Biochemist: The surface to be covered is a patch of strands, loops and helix on an OmpR/PhoB-type domain-containing protein from unclassified Chloroflexota.

The target sequence is: MSGAAPPGPPSVNESDMIRAGDLLIDRERYLVTVHGRPVRLTFMEFNALWYIVEQSGRVVTYDALAQALWGKPVPHARRRLAVIISRIRSKLGEAADIIDTVTRVGYRLAPLLAD

The starting design, a 94-residue minibinder, is: MSAVKAAKKKYMEEVRKNVKNKVYVEILEGQVDEAMEAVEAKEEYPLKKMLEAFKKNLEFVVSEEVESEEIKKKIEKLREEVSEKLIEAFKELQ

Predicted starting complex, target first:
């Protein structure tokens, strides 16, 4: 639909899905699949993954990601985030490389094959 | 937290009975457990986001796995009770 609809209350599928390779992220349902297979992420893992992927390859700093997850600055943010990212990577399996670490800065979507 | 655990038990019994995809069952149970951790950690913002996702994810799962509208309503009511007990437990720790 090329015509613009006015902004309104949230609905299912509004700005709602990102596909990154074999990974499908559904924000409205809080669901992730890899090759069509559901992957169990915690809410914190899901929100971290979504926020990183939503930035479309821009680096998400540790502080920005912590703000997105906890709503405030937190002590030891890098360490807490590293644990979360490690768990995401473990659960994504073959899709783990979609999250790129930018050492001492933060994380980004790793679209090394950017068109 | 005993009230949350009792509500969780009732909820998960109905989920396991009606939801065939075991990954979905694990996701739903994990959502309750993570919300319980947020309550114990006194993390209000994460808890609020978790309860919102809990509702939406259950709506998706029952739409995929359950044909009976009566059973969908029963499971949703049980989810509401779990959420209510989590909110009550959070308030008690303040």
């Amino acid at each position: 639909m090329s015509g613009a609809a006015p902004p309104g209350p949230p609905s299912v599928n509004e700005s709602d899905m990102i596909r990154a390779g074999d990974l499908l992220i559904d924000r409205e349902r809080y669901l992730v699949t890899v090759h069509g297979r559901p992957v169990r992420l915690t809410f914190m893992e899901f929100n971290a993954l979504w926020y990183i992927v939503e930035q479309s390859g821009r680096v998400v700093t540790y502080d920005a990601l912590a703000q997105a997850l906890w709503g405030k600055p937190v002590p030891h943010a890098r360490r807490r985030l590293a644990v979360i990212i490690s768990r995401i990577r473990s659960k994504l399996g073959e899709a783990a490389d979609i999250i790129d670490t930018v050492t001492r800065v933060g994380y980004r979507l790793a679209p090394l094959l950017a068109d | 937290m005993s009230a949350v655990k009792a509500a969780k038990k009732k909820y998960m019994e109905e989920v396991r009975k009606n939801v065939k995809n075991k990954v979905y069952v694990e996701i739903l149970e994990g959502q309750v457990d993570e919300a319980m951790e947020a309550v114990e950690a006194k993390e209000e913002y994460p808890l609020k986001k978790m309860l919102e996702a809990f509702k939406k994810n259950l709506e998706f799962v029952v739409s995929e796995e359950v044909e009976s509208e009566e059973i969908k309503k029963k499971i949703e009511k049980l989810r509401e009770e779990v959420s209510e007990k989590l909110i009550e437990a959070f308030k008690e720790l303040q």

Structural biologist: Every verdict on binding comes from a prediction, as does every structure; nothing is measured.

Biochemist: What does Glu34 to Phe, in the binder's second helix, do?

Structural biologist: It ranks worse than the start. Neither design has a reliable placement on the target, so contacts cannot say why.

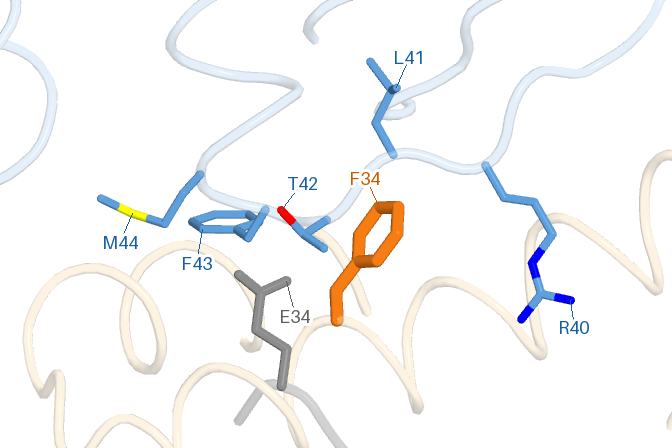
Glu34 to Phe, with the old side chain gray, the new one orange, and target residues Arg40 through Met44 blue. Throughout, dashed lines are the polar contacts of just the one model drawn; only those that persist from model to model count as bonds in the text.

Biochemist: How about Gly30 to Trp, Glu43 to Leu and Glu52 to Leu together?

Structural biologist: That mutant scores below the start. It adds hydrophobic groups to helix 2, a loop and helix 3, respectively, but its docking remains uncertain.

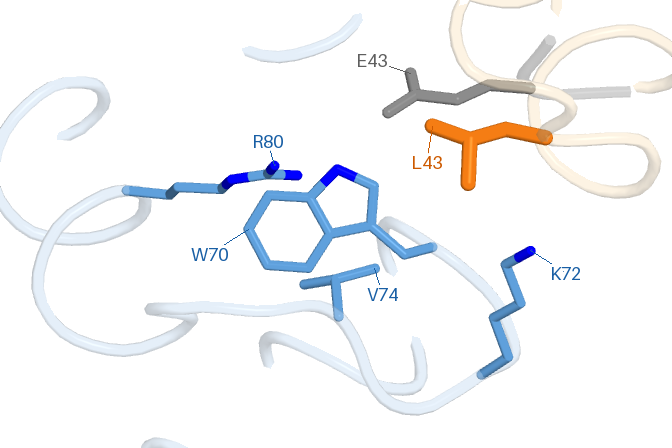
Glu43 to Leu, with target Trp70, Lys72, Val74 and Arg80.

Biochemist: And Asn21 to Lys in a loop, with Glu34 to Asn and Tyr45 to Leu in the helices?

Structural biologist: These are expected to reduce affinity, again without a trustworthy pose to interpret.

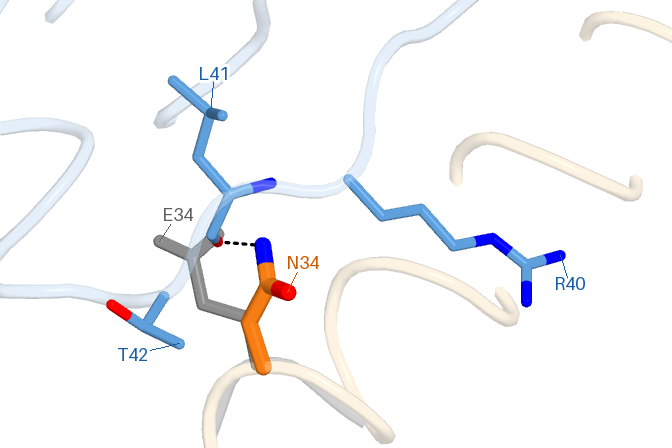
Glu34 to Asn, with target Arg40, Leu41 and Thr42, the old binder overlaid on the new pose.

Biochemist: What about Lys49 to Arg in helix 3?

Structural biologist: It ranks about level with the start, which stays the best design so far. The positive charge is preserved, and the placement is still unresolved.

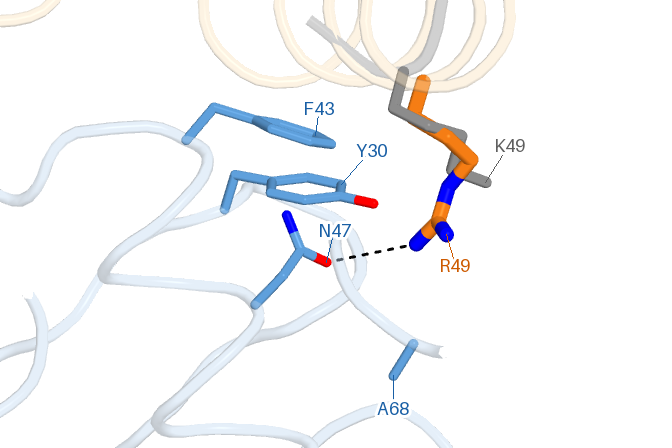
Lys49 to Arg, with target Tyr30, Phe43, Asn47 and Ala68.

Biochemist: In the same helix, what of Met50 to Val, Ala53 to Ile and Phe60 to Arg?

Structural biologist: The trio ranks worse. Beta-branched valine and isoleucine generally suit helices poorly, which might contribute, but there are no dependable contacts to consult.

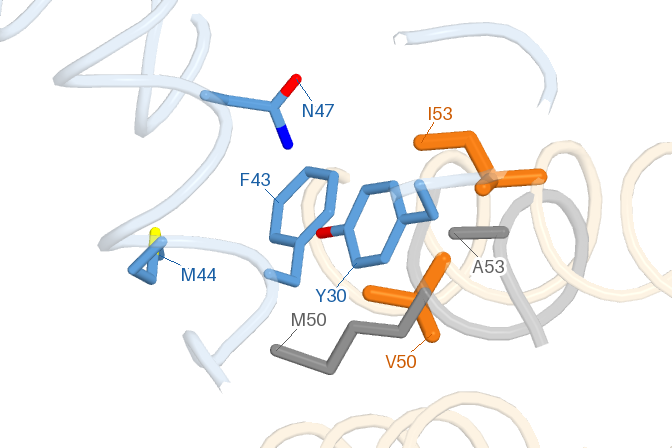
Ala53 to Ile and Met50 to Val, with target Tyr30, Phe43, Met44 and Asn47.

Biochemist: How does Val23 to Thr, in helix 2, fare?

Structural biologist: It is expected to enhance affinity and becomes the best design so far. A credible pose now appears, with Thr23 just grazing the target's Leu31, Pro38 and Arg40. Threonine swaps a methyl for a hydroxyl, perhaps suiting a partly exposed site, though such light contact hardly explains the gain.

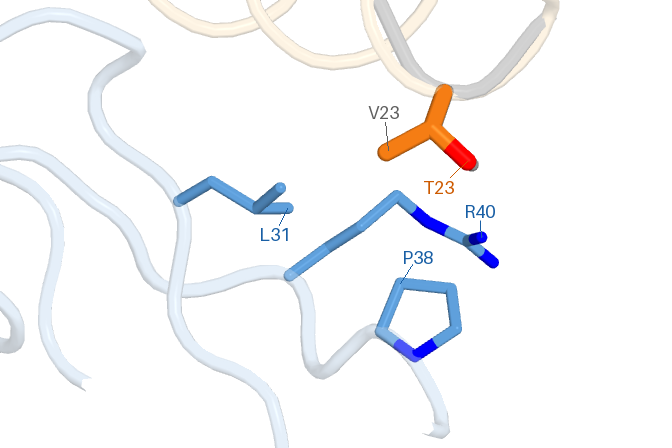
Val23 to Thr, with target Leu31, Pro38 and Arg40, the old binder overlaid on the new pose.

Biochemist: With Thr23 carried forward, what does Val62 to Ile do?

Structural biologist: The ranking is essentially unchanged, so valine stays. Neither side chain at this helix 3 position consistently reaches the target.

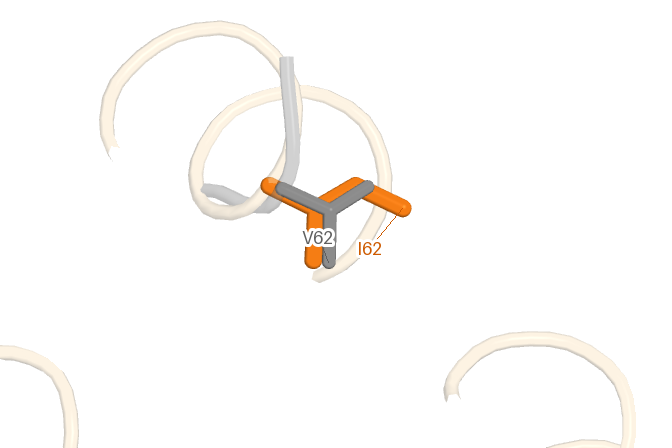
Val62 to Ile, with no target residue near enough to draw.

Biochemist: And Glu26 to Lys in helix 2?

Structural biologist: It scores below the Thr23 design. Glu26 lies against the target's Arg40 and forms a salt bridge with it. With lysine the pose becomes uncertain, plausibly because attraction turns into repulsion.

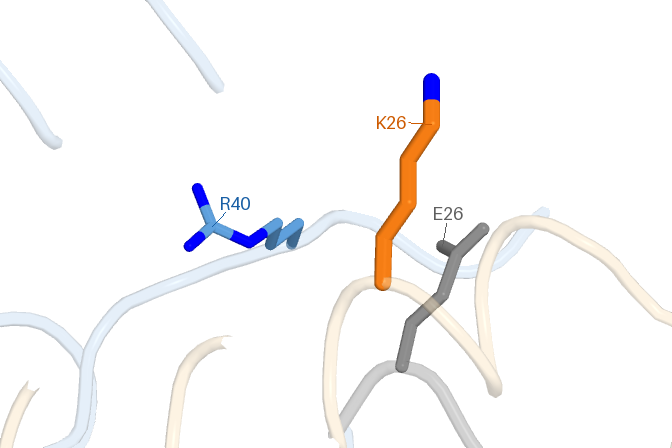
Glu26 to Lys, with target Arg40.

Biochemist: What happens with Phe60 to His?

Structural biologist: Predicted affinity is about the same, and Phe60 is retained. Phenylalanine rests against the target's Glu28 and Arg29. Histidine touches and hydrogen-bonds to that glutamate, while the binder's Glu64 picks up the arginine, so the exchange may simply balance out.

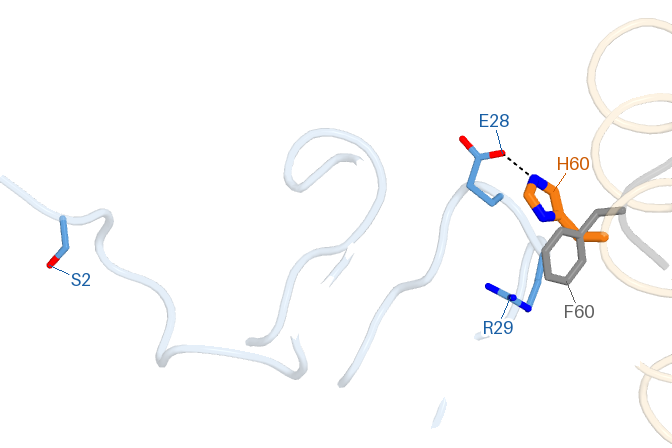
Phe60 to His, with target Ser2, Glu28 and Arg29.

Biochemist: What about Glu26 to Asp?

Structural biologist: This mutant ranks worse. The shorter acid keeps both the packing and the salt bridge with target Arg40, and binder Glu34 gains a hydrogen bond to target Thr42, so the contacts leave the decline unexplained.

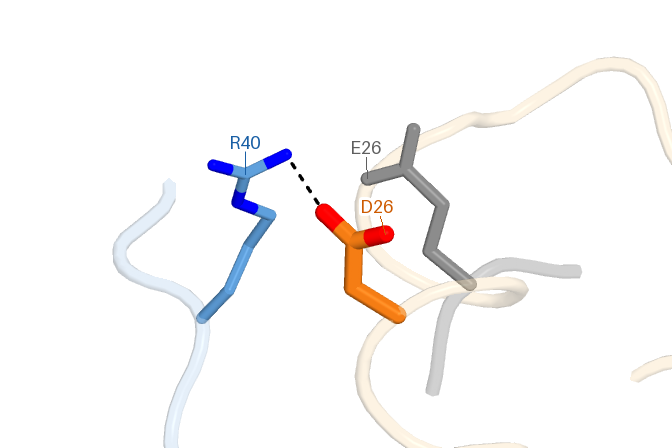
Glu26 to Asp, with target Arg40.

Biochemist: And Glu26 to Tyr?

Structural biologist: Tyrosine is expected to reduce affinity. A neutral ring cannot replace the salt bridge to target Arg40, and no convincing pose emerges. Together, the substitutions suggest that glutamate's charge and length both matter in this design.

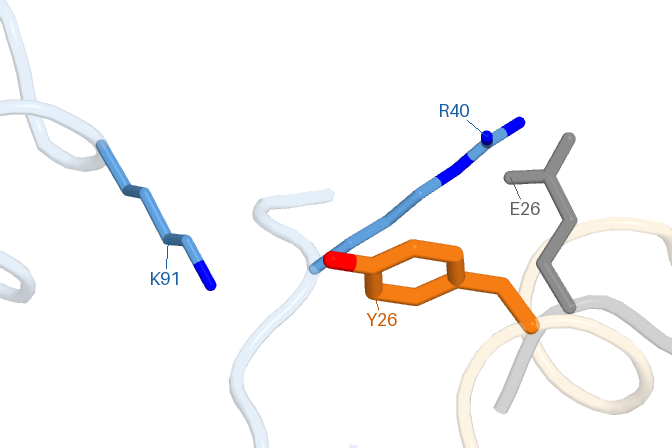
Glu26 to Tyr, with target Arg40 and Lys91.

Biochemist: What comes of pairing Gln31 to Phe with Lys49 to Arg?

Structural biologist: The pair ranks far better, and both are carried forward. In helix 2, Gln31 only brushes target Tyr30, whereas Phe31 packs against target Phe43. Arg49 keeps lysine's contact with that same ring and adds hydrogen bonds to the target's Asn47 and Ala68 backbone. Elsewhere, binder Tyr24 meets target Pro38 and binder Lys56 meets target Tyr30, while binder Glu26 stops packing against target Arg40.

Aromatic packing and arginine's extra hydrogen-bond donors could both help. Arg49 alone makes little difference, but that is without Thr23, so neither mutation can take sole credit.

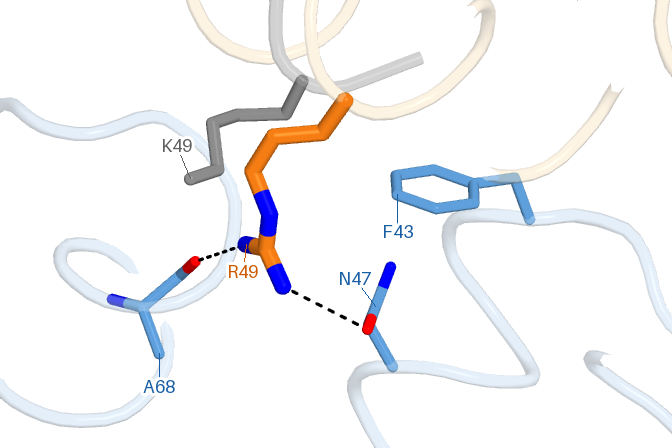
Lys49 to Arg, with target Phe43, Asn47 and Ala68.

Biochemist: How does Tyr45 to Trp, in helix 3, compare?

Structural biologist: It scores below the best design so far. Tyrosine lies across the target's Leu69, Trp70 and Gly71, but tryptophan retains only Trp70. The bigger ring seems to fit that stretch less well.

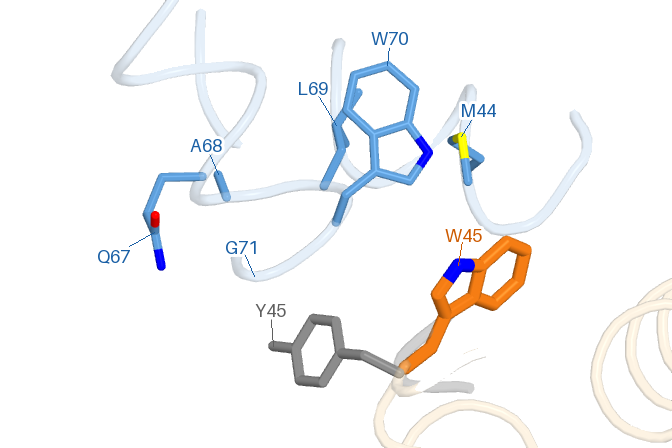
Tyr45 to Trp, with target residues including Leu69, Trp70 and Gly71.

Biochemist: What about Glu34 to Phe, Ala53 to Leu and Lys56 to Asn?

Structural biologist: That combination ranks far worse and cannot be placed reliably. Beforehand, Glu34 sits against the target's Thr42 and Phe43 and hydrogen-bonds to the backbone of its Phe43 and Met44. Ala53 nestles against target Tyr30 and Phe43, and Lys56 also touches that tyrosine. Phenylalanine's side chain cannot make those hydrogen bonds, and leucine may crowd the rings, but the effects cannot be separated.

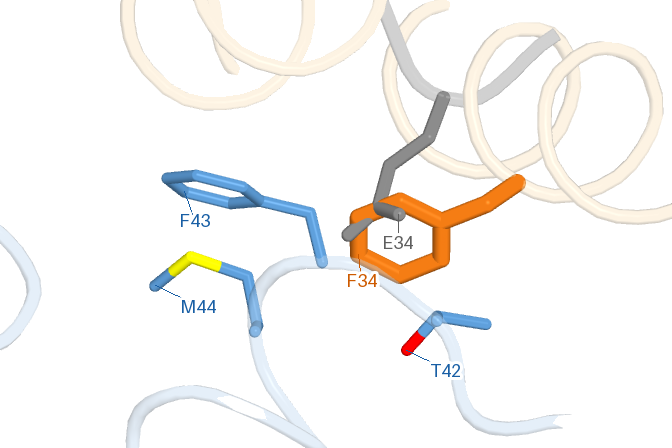
Glu34 to Phe, with target Thr42, Phe43 and Met44.

Biochemist: And Tyr24 to Trp, Glu43 to Met and Pro46 to Arg?

Structural biologist: These are expected to enhance affinity, and all are kept. In helix 2, Trp24 covers target Leu31 as well as the Pro38 that tyrosine reaches. The binder's loop residue 43 trades a salt bridge with target Arg80 for faint contact with target Phe43 and Met44. In helix 3, Pro46 touches target Trp70, whereas Arg46 leans on target Phe43.

The pose shifts too. Binder Ile27 gains the target's Leu31 and Pro38, and binder Phe31 moves from the target's Phe43 to its Tyr30. Binder Thr23 leaves target Pro38, and binder Glu34 loses its bond to the target's Met44 backbone. Fuller hydrophobic coverage of the strands may explain the gain, though no mutation is isolated.

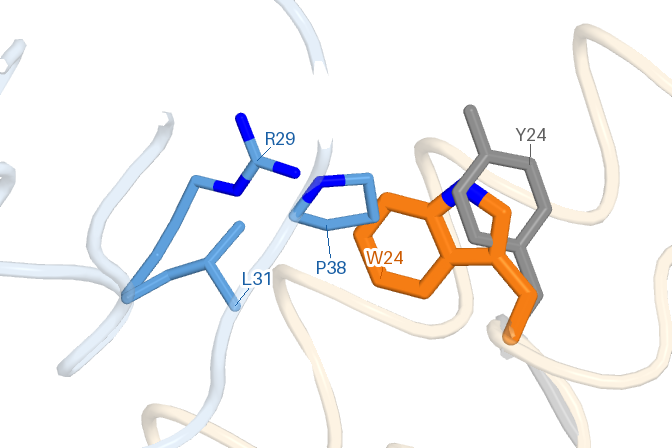
Tyr24 to Trp, with target Arg29, Leu31 and Pro38, the old binder overlaid on the new pose.

Biochemist: What do Ile27 to Gln, Phe31 to Tyr and Asn57 to Gln do?

Structural biologist: They score far below the best design so far, and the docking becomes doubtful. Ile27 covers the target's Leu31, Pro38 and Arg40, and Phe31 its Tyr30 and Arg40. Asn57, in helix 3, packs against target Arg29 and hydrogen-bonds to its side chain and backbone. Added polarity could spoil the packing, or the longer amide could misalign those bonds.

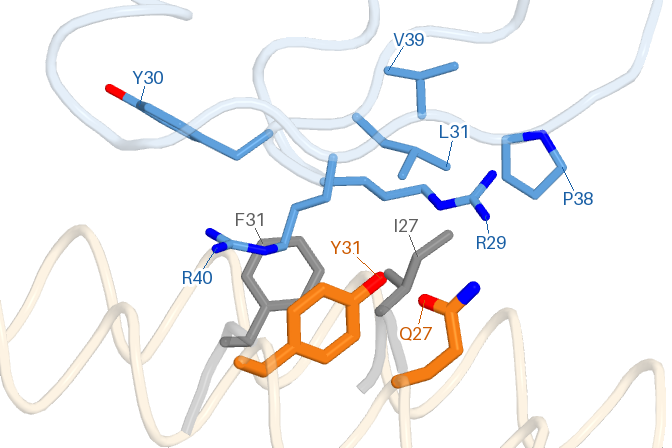
Ile27 to Gln and Phe31 to Tyr, with target Tyr30, Leu31, Pro38 and Arg40, the mutant overlaid on the earlier pose.

Biochemist: Which design is best overall?

Structural biologist: The one carrying Thr23, Trp24, Phe31, Met43, Arg46 and Arg49. It ranks far better than the start and has a confidently predicted interface.

Its sequence is: MSAVKAAKKKYMEEVRKNVKNKTWVEILEGFVDEAMEAVEAKMEYRLKRMLEAFKKNLEFVVSEEVESEEIKKKIEKLREEVSEKLIEAFKELQ

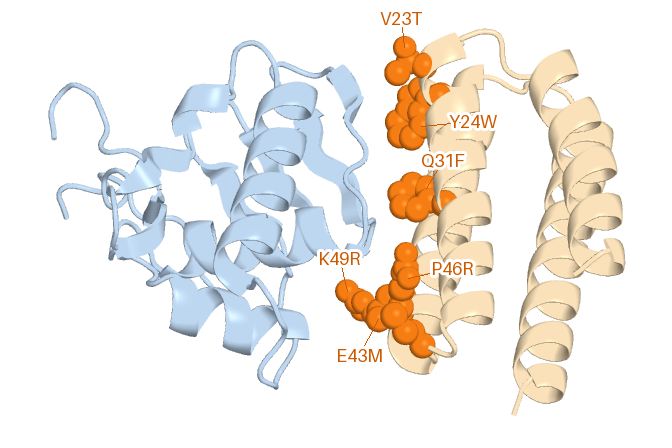
The final complex, target pale blue and binder pale orange, with side chains that differ from the start as orange spheres.

Biochemist: So what does this target want from a binder?

Structural biologist: The predictions favor a hydrophobic face on helix 2, with Trp24, Ile27 and Phe31 spanning the target's Tyr30, Leu31, Pro38 and Arg40. Beside them, they favor glutamate at 34, which pairs with target Arg40 and hydrogen-bonds to the target's Phe43 backbone.

On helix 3, the modelled interface uses aromatic or long side chains, Tyr45, Arg46, Arg49 and Met50, around target Phe43. Arg49 now bonds to the backbone of target Arg27, despite their like charges. Small Ala53, hydrogen-bonding Asn57 and aromatic Phe60 meet target Arg29, while Lys56 forms a salt bridge with target Glu28.

The predictions disfavor replacing binder Glu26 or Glu34, or enlarging Tyr45 to Trp, at least in the backgrounds tried. They also caution against added polarity at binder positions 27 and 31 and bulk at 53, though that evidence comes only from combined mutations.